# Questions and answers on a designed binder for a bacterial hyaluronidase

The target is a hyaluronidase from Clostridium perfringens; the sequence shown may be a single domain of it. Hyaluronidases break down hyaluronan, a sugar polymer of connective tissue.

Target sequence: KGIDPFTNPRTVKITASSEETSGENAPASFASDGDMNTFWHSKWSSPAHEGPHHLTLELDNVYEINKVKYAPRQDSKNGRITGYKVSVSLDGENFTEVKTGTLEDNAAIKFIEFDSVDAKYVRLDVTDSVSDQANGRGKFATAAEVNVHG

The site combines strands, including Lys67, Lys69, Ala71, Phe111, Glu113, Glu145 and Asn147, with loops that contribute Phe6, Gly34, Asp35, Met36, Ala108 and Ile109. It is a mostly apolar patch with charged residues around it.

The binder is a 76-residue helical miniprotein. Helices 3 and 4 and the loop joining them supply most of its contacts.

Starting sequence: QMSLPELIEEMLSLMTDDERIAFAEQFEEFKEEFFAENGSAPDDSAILRFLFRFVMRMDLSEEINQLFSDYVQALQ

Folding the sequences together gives this model.
Amino acid sequence: KGIDPFTNPRTVKITASSEETSGENAPASFASDGDMNTFWHSKWSSPAHEGPHHLTLELDNVYEINKVKYAPRQDSKNGRITGYKVSVSLDGENFTEVKTGTLEDNAAIKFIEFDSVDAKYVRLDVTDSVSDQANGRGKFATAAEVNVHG
Amino acid sequence: QMSLPELIEEMLSLMTDDERIAFAEQFEEFKEEFFAENGSAPDDSAILRFLFRFVMRMDLSEEINQLFSDYVQALQ
Repeated sequence: KGIDPFTNPRTVKITASSEETSGENAPASFASDGDMNTFWHSKWSSPAHEGPHHLTLELDNVYEINKVKYAPRQDSKNGRITGYKVSVSLDGENFTEVKTGTLEDNAAIKFIEFDSVDAKYVRLDVTDSVSDQANGRGKFATAAEVNVHG
Repeated sequence: QMSLPELIEEMLSLMTDDERIAFAEQFEEFKEEFFAENGSAPDDSAILRFLFRFVMRMDLSEEINQLFSDYVQALQ
């Protein structure tokens, strides 16, 4: 597997079920900016969006991929993803599930691996999440970075 | 607790030759940009941010990614 930047998947757009941009600056695009100190946060200011949560990555082309990397928010466990579903699409409308699972509750970078599949869009659904706030489980979703590789 | 230089040495030891070349090129560019913007060499915090970006953008082995992640967790 090469590290040729011309053949690695490149995310050109990332969208989310919701994003916080009024109470703090935490849009979906911060999950694709390569900065460990920025993050996407689901909308928590009124009216809050307490789920279901997802991110969708649009790649600049169709790639054969086999991996999603998820870097949790580094300064807090609020919204840390601990349950997920990954789906892929060629057209952005018809998604096929490729993996479901759980992730350890820690700040480590997570790897979600699956059999190779062609994708132009990759969707990460949050099926469970934690919080540093009492009774916050499942209400929030956050990500410092999400990327895909093949 | 492993030091940041020790982390980098261990990561490099696990990389392929092509990965080491990419690391060297990107790290030099980062240091040059940081110096131009700040007037000083990057501190550990800035180096850690560079490493995070490198790890997230490059398709490195699981062993390298876990090594970096273990380091970050130990800082908490």

Every structure here is computed, and so is every binding effect: nothing has been measured. Each design is compared with the parent sequence, meaning the best design so far.

## 1. Mutations at positions 60, 68 and 73

Do Leu60 to Gly, Phe68 to Met and Gln73 to Asn, made together, compromise recognition of the target?

Prediction: Yes, recognition is plainly compromised, and the parent sequence stays as it was. In the parent, Phe68 on helix 4 sits against target Ile109, while Gln73 hydrogen-bonds to Asn106 and lies on Ala108. Met68 and Asn73 keep only light contact, and Gly60 loses the loop's slight contact with Lys67 and Lys69. The shorter Asn73 probably reaches less well, but the three effects can't be separated.

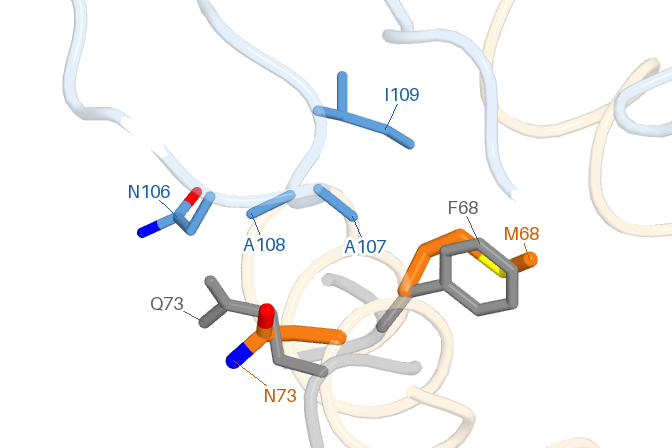
Gln73 to Asn and Phe68 to Met near target residues Asn106, Ala107, Ala108 and Ile109, with the old side chains gray, the new ones orange and the target blue. Each close-up shows one of several predicted models, with close polar atoms joined by dashes; a bond that most other predictions lack is treated as absent in the text.

## 2. Mutations at positions 18, 19 and 57

Could Asp18 to Glu, Glu19 to Lys and Arg57 to Met cost the binder some of its grip on the target?

Prediction: No, the predicted grip stays about as before, and the parent sequence is kept. Positions 18 and 19, on helix 2, have no steady contact in the parent and gain little. Arg57, at the end of helix 3, only grazes several target residues, and Met57 grazes fewer. With so little contact at stake, a small effect is unsurprising.

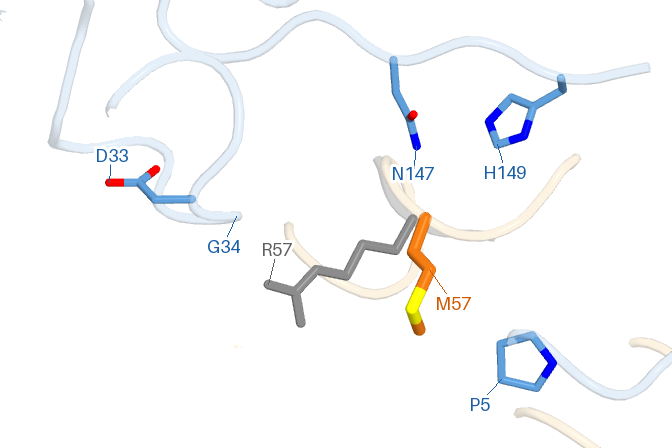
Arg57 to Met near target residues Pro5, Asp33, Gly34, Asn147 and His149.

## 3. A mutation at position 52

Would you expect Phe52 to Asp to loosen this binder's hold on the target?

Prediction: Yes, it loosens the modelled hold by a large margin, so the parent sequence stands. Phe52, on helix 3, lies across Gly34, Asp35, Met36, Ala71 and Glu145 of the target. The Asp52 design gives no reliable bound arrangement, so its contacts can't be read. A likely reason is that a small, charged side chain cannot replace the broad apolar contact of the ring.

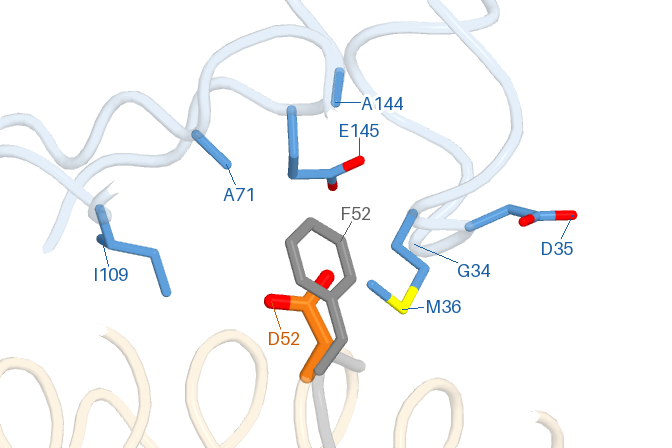
Phe52 to Asp, laid onto the earlier design's pose, near target residues Gly34, Asp35, Met36, Ala71, Ile109, Ala144 and Glu145.

## 4. A mutation at position 69

Comment on whether Ser69 to Lys favours or disfavours binding to the target.

Prediction: It disfavours binding, and the parent sequence is retained. Ser69 is a small helix 4 residue that rests on target Ala108, while its side chain hydrogen-bonds to the backbone of Ile109. With Lys69 in the binder, the interface is not modelled with confidence. The longer, charged side chain probably fits poorly where a small one sat.

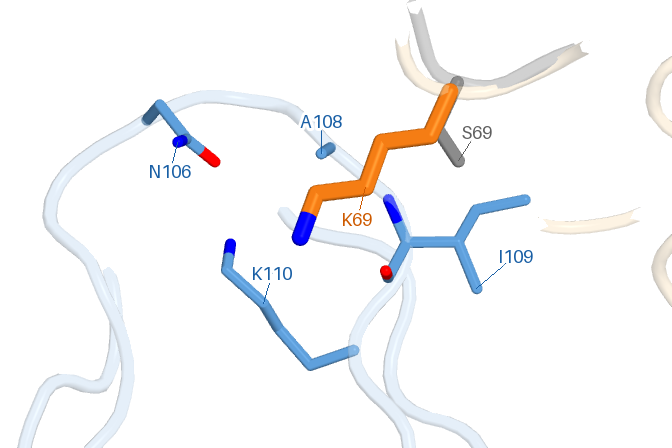
Ser69 to Lys, laid onto the earlier design's pose, near target residues Asn106, Ala108, Ile109 and Lys110.

## 5. Another mutation at position 52

I'm sorry to bother you, but could you say whether Phe52 to Ile is a favourable change for binding the target?

Prediction: No, it is strongly unfavourable, and Phe52 remains in the parent sequence. Ile is apolar, like the Phe it replaces, yet the model again finds no dependable interface. Apolar character alone therefore seems insufficient here. The larger aromatic ring, which spans Met36, Ala71 and Glu145 among others, is probably what matters.

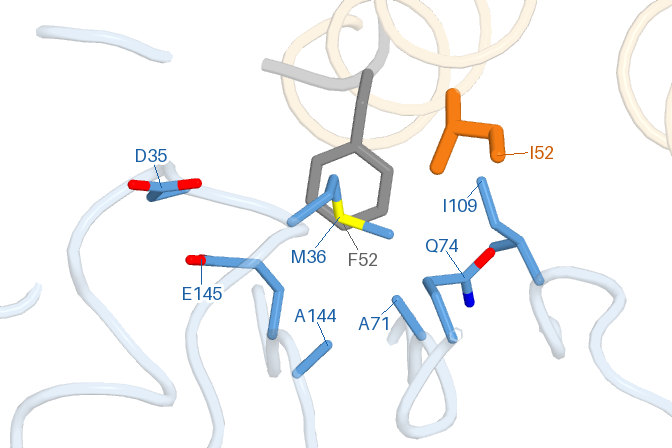
Phe52 to Ile near target residues Asp35, Met36, Ala71, Gln74, Ile109, Ala144 and Glu145.

## 6. A mutation at position 56

Does Met56 to Phe weaken the interaction between the binder and the target?

Prediction: No, the modelled interaction is essentially unaffected, and the parent sequence keeps Met56. Both side chains, on helix 3, contact Lys69, Ala71, Ile109 and Glu145. Phe56 adds Tyr70, Val146 and Asn147, while the backbone hydrogen bond at this position shifts from Asn147 to Lys69. Elsewhere, Arg49 loses Met36 and Phe68 loses Ile109, which may offset the gain.

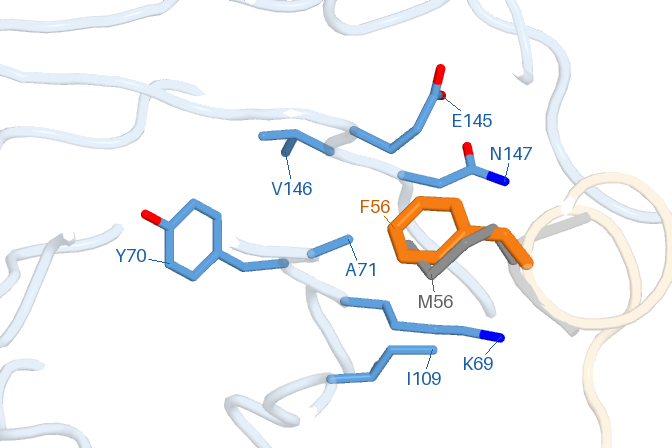
Met56 to Phe near target residues Lys69, Tyr70, Ala71, Ile109, Glu145, Val146 and Asn147.

## 7. A mutation at position 18

Does Asp18 to Asn compromise recognition of the target?

Prediction: No, predicted recognition is about the same, and the parent sequence does not change. Asp18, on helix 2, has no steady contact with the target. Asn18 does settle against Ile3, but this one contact, away from the main patch, brings no clear benefit.

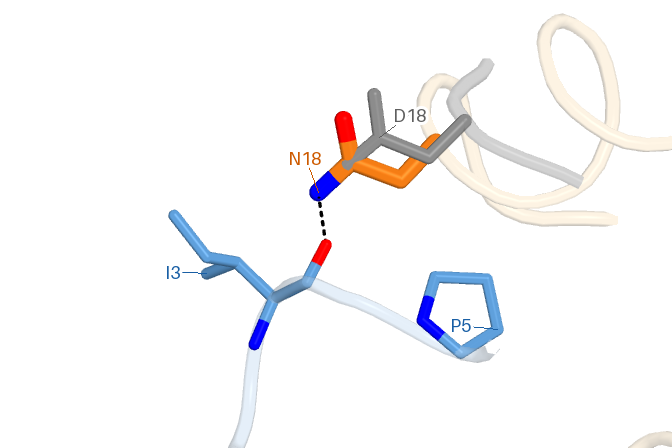
Asp18 to Asn near target residues Ile3 and Pro5.

## 8. A mutation at position 65

Could Asn65 to Lys cost the binder some of its grip on the target?

Prediction: Yes, the predicted grip loosens greatly, and Asn65 stays in the parent sequence. From helix 4, Asn65 hydrogen-bonds to target Lys69 and lies against Phe111. No trustworthy pose emerges with Lys65. Placing a positive charge close to the target's own Lys69 probably causes repulsion.

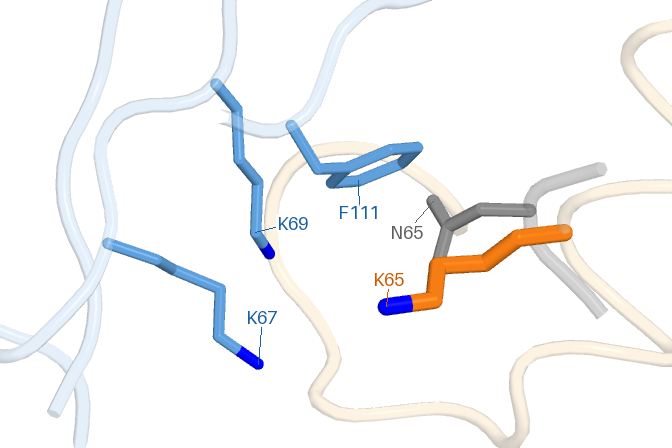
Asn65 to Lys near target residues Lys67, Lys69 and Phe111.

## 9. A mutation at position 62

Would you expect Glu62 to Tyr to loosen this binder's hold on the target?

Prediction: No, it tightens the modelled hold by a large margin, and Tyr62 joins the parent sequence. Glu62, on helix 4, sits near target Glu113, negative beside negative. Tyr62 removes that clash of charge and rests on Phe111, aromatic against aromatic. The Arg57 side chain also gains a hydrogen bond to the backbone of Ser32.

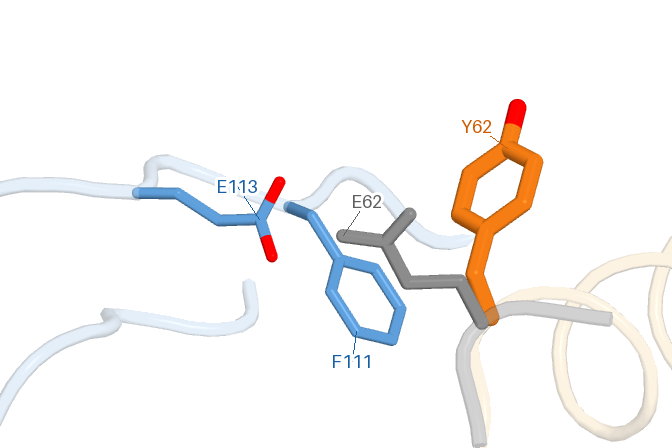
Glu62 to Tyr near target residues Phe111 and Glu113.

## 10. A mutation at position 58

Comment on whether Met58 to His favours or disfavours binding to the target.

Prediction: It favours binding, and His58 is carried forward alongside Tyr62. Position 58 lies in the loop between helices 3 and 4, where its backbone hydrogen-bonds to Lys69. That bond survives, and the new side chain now sits against Phe6. Contact between two aromatic rings is a plausible source of the gain.

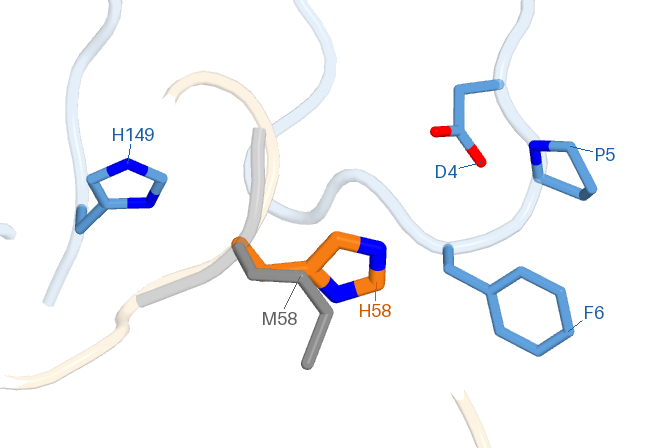
Met58 to His near target residues Asp4, Pro5, Phe6 and His149.

## 11. Another mutation at position 69

I'm sorry to bother you, but could you say whether Ser69 to Asn is a favourable change for binding the target?

Prediction: No, it is strongly unfavourable, and the parent sequence keeps Ser69. Locally this is puzzling: Asn69 retains Ala108 and the hydrogen bond to the backbone of Ile109, and even adds contact with the Ile109 side. Yet Phe52 loses Gly34, Tyr62 loses Phe111, and Asn65 loses its hydrogen bond to Lys69. Perhaps the bulkier side chain shifts the helix slightly.

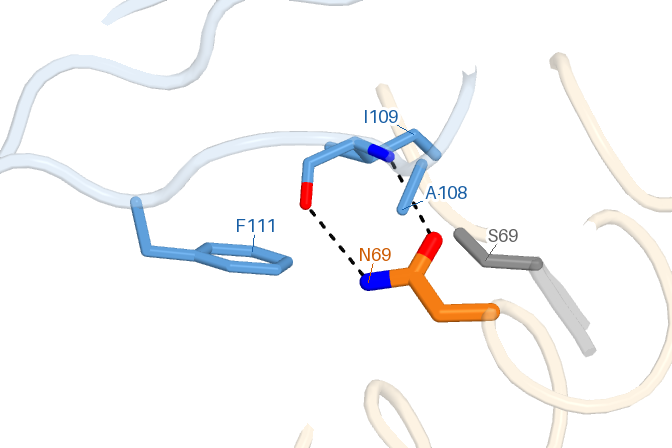
Ser69 to Asn near target residues Ala108, Ile109 and Phe111.

## 12. Another mutation at position 56

Does Met56 to Pro weaken the interaction between the binder and the target?

Prediction: Yes, it greatly weakens the modelled interaction, so the parent sequence is unchanged. Met56 touches Lys69, Ala71, Ile109 and Glu145, and its backbone hydrogen-bonds to Asn147 and His149. Pro56 keeps Glu145 and gains Gly34 and Met36, but loses the rest, including both hydrogen bonds. Proline is generally a poor fit within a helix, which probably contributes.

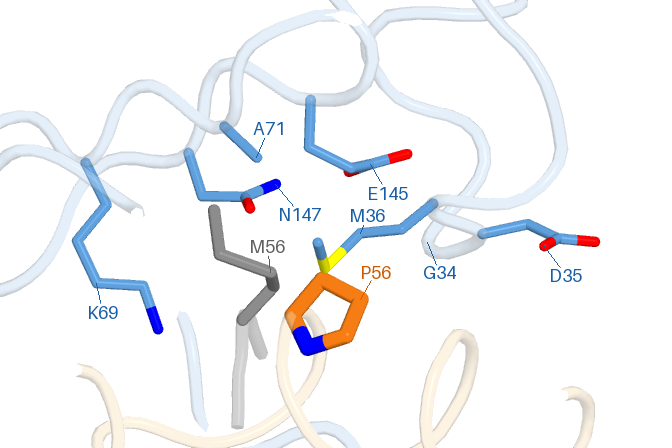
Met56 to Pro near target residues Gly34, Asp35, Met36, Lys69, Ala71, Glu145 and Asn147.

## 13. Mutations at positions 25, 61 and 72

Do Glu25 to His, Ser61 to Ala and Val72 to Phe, made together, compromise recognition of the target?

Prediction: Yes, predicted recognition is compromised, and none of the three is adopted. Positions 25 and 61 make only slight contact in the parent. Val72, on helix 4, sits against Met36; Phe72 does too and adds Gln74. Meanwhile Leu48 and Arg49 lose Met36, and Phe68 moves from Ile109 to Met36. Crowding around Met36 is possible, but no single mutation can be blamed.

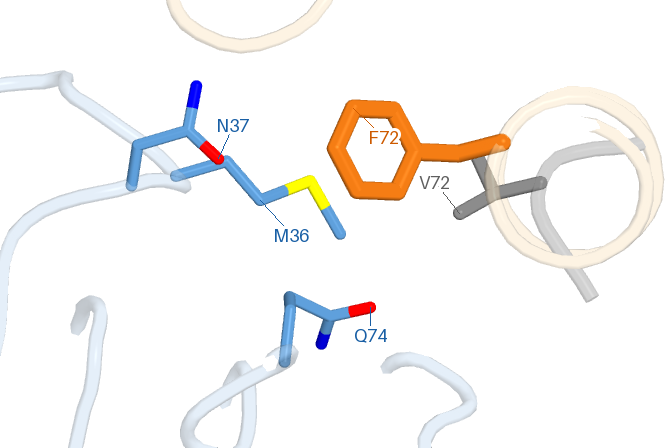
Val72 to Phe near target residues Met36, Asn37 and Gln74.

## 14. Mutations at positions 49, 62 and 65

Could Arg49 to Asn, Tyr62 to Arg and Asn65 to Thr cost the binder some of its grip on the target?

Prediction: No, the predicted grip tightens, and all three enter the parent sequence. Arg49, on helix 3, lies on Met36; Asn49 instead hydrogen-bonds to Asp35 and to the backbone of Met36. Arg62 keeps Tyr62's contact with Phe111 and adds a salt bridge with Glu113, pairing opposite charges. Thr65 gives up the hydrogen bond to Lys69 but touches Ile109 and Phe111. The credit belongs to the set, not to any one member.

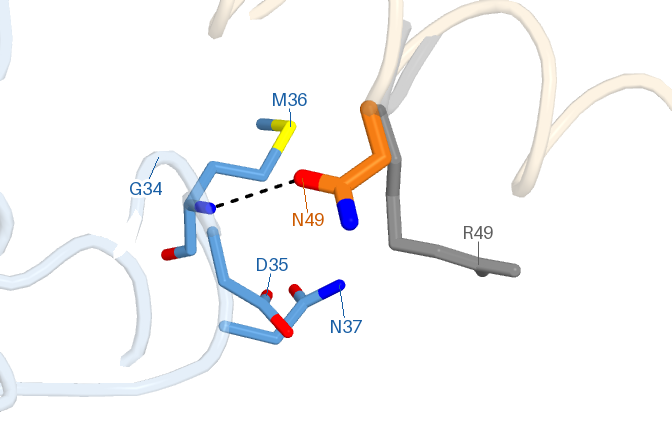
Arg49 to Asn near target residues Gly34, Asp35, Met36 and Asn37.

## 15. A mutation at position 59

Would you expect Asp59 to Leu to loosen this binder's hold on the target?

Prediction: Yes, the modelled hold loosens, and Asp59 stays in the parent sequence. This loop residue forms a salt bridge with Lys67 and rests on His149. Leu59 still contacts both residues but carries no charge. Loss of the salt bridge is the likely reason.

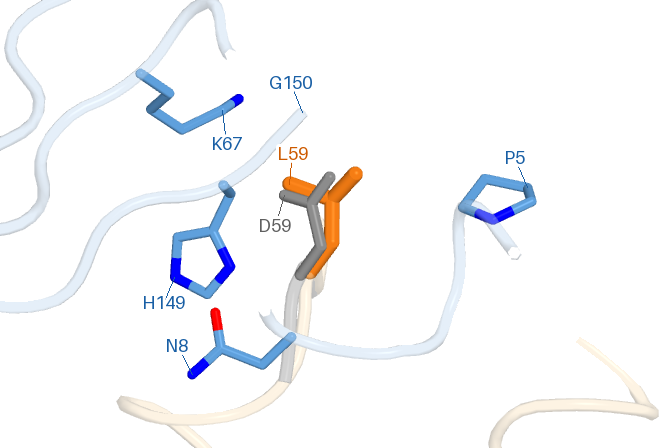
Asp59 to Leu near target residues Pro5, Asn8, Lys67, His149 and Gly150.

## 16. A mutation at position 68

Comment on whether Phe68 to Lys favours or disfavours binding to the target.

Prediction: It disfavours binding, and the parent sequence holds on to Phe68. The aromatic side chain rests on Ile109, whereas Lys68 merely grazes Met36. Arg57 also loses its hydrogen bonds to the backbones of Ser32 and Asp33. A charged side chain is probably a poor partner for this apolar surface.

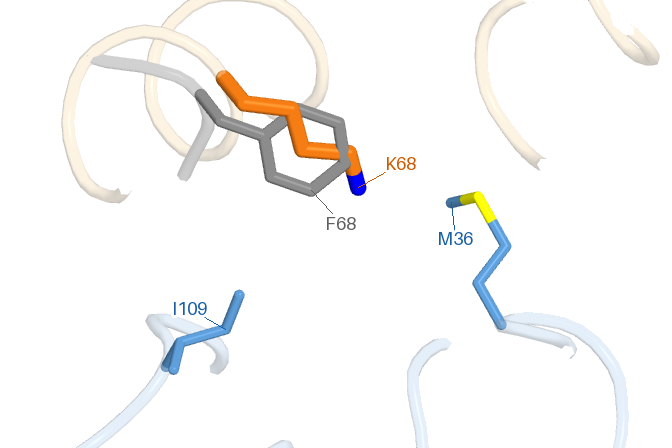
Phe68 to Lys near target residues Met36 and Ile109.

## 17. Another mutation at position 18

I'm sorry to bother you, but could you say whether Asp18 to Gly is a favourable change for binding the target?

Prediction: It is neutral, neither clearly favourable nor harmful, and the parent sequence remains in place. Neither Asp18 nor Gly18 has steady contact with the target, which fits the modelled indifference.

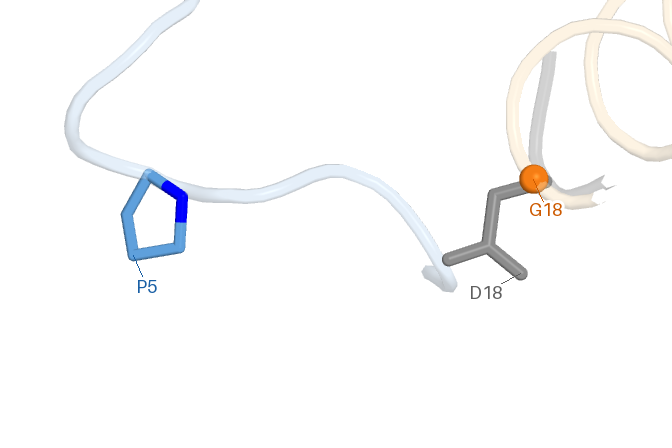
Asp18 to Gly near target residue Pro5.

## 18. A mutation at position 19

Does Glu19 to Asp weaken the interaction between the binder and the target?

Prediction: No, the modelled interaction is essentially unaffected, and Glu19 is kept. In the current parent, Glu19 on helix 2 touches Phe6. The shorter Asp19 loses that contact, while Phe52 gains Ile109 and Phe68 gains Met36. The Phe6 contact from this position seems dispensable.

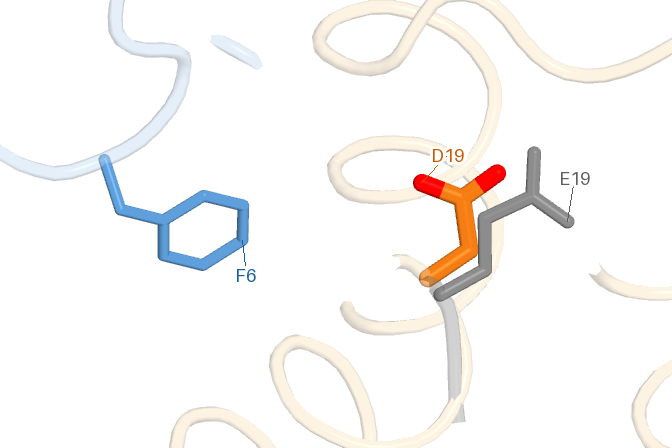
Glu19 to Asp near target residue Phe6.

## 19. A further mutation at position 69

Does Ser69 to Phe compromise recognition of the target?

Prediction: Yes, predicted recognition is compromised, and the parent sequence is left as it was. Phe69 still meets Ala108 but loses the hydrogen bond to the backbone of Ile109. Leu48 also loses Met36, and Phe68 loses Ile109. The large ring is probably too bulky for this position.

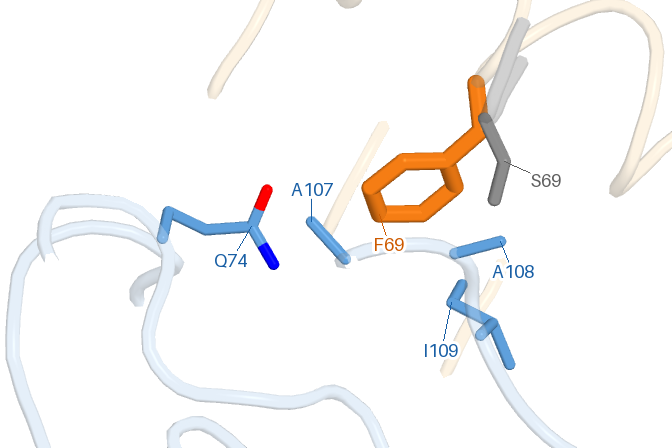
Ser69 to Phe near target residues Gln74, Ala107, Ala108 and Ile109.

## Which design is best overall?

The best design is the one reached with Asn49, His58, Arg62 and Thr65, predicted to be far better than the starting design.

Final sequence: QMSLPELIEEMLSLMTDDERIAFAEQFEEFKEEFFAENGSAPDDSAILNFLFRFVMRHDLSREITQLFSDYVQALQ

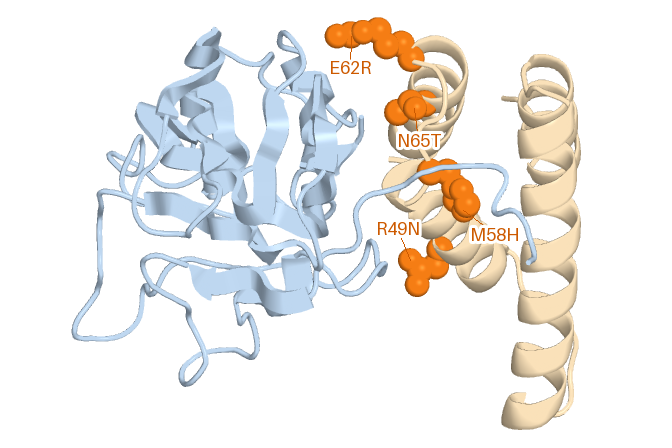
The whole final complex, with the target pale blue, the binder pale orange and the side chains that differ from the start shown as orange spheres.

## What does this target want from a binder?

The predictions favor a large aromatic at position 52, set over Met36 and Ala71; both Asp and Ile fail badly there. Position 56 accepts Met or Phe, but not Pro. Position 68 favors Phe against Ile109: Lys does worse, and Met appears only in a losing group.

Position 69 favors a small Ser beside Ala108 and Ile109, since Lys, Asn and Phe all do worse. At the rim, charge should complement the target. Asp59 suits Lys67, and position 62 should avoid a negative charge near Glu113. Tyr there helps clearly on its own, while Arg succeeds as part of a group.

Position 65 disfavors Lys near Lys69; Asn serves, and Thr arrives with the successful group, as does Asn49 facing Asp35. In the loop, His58 is favored against Phe6. Positions 18 and 19 matter little in the changes tried. What to avoid, then, is charge on the apolar patch, bulk at position 69, proline at position 56, and like charges facing each other at the rim.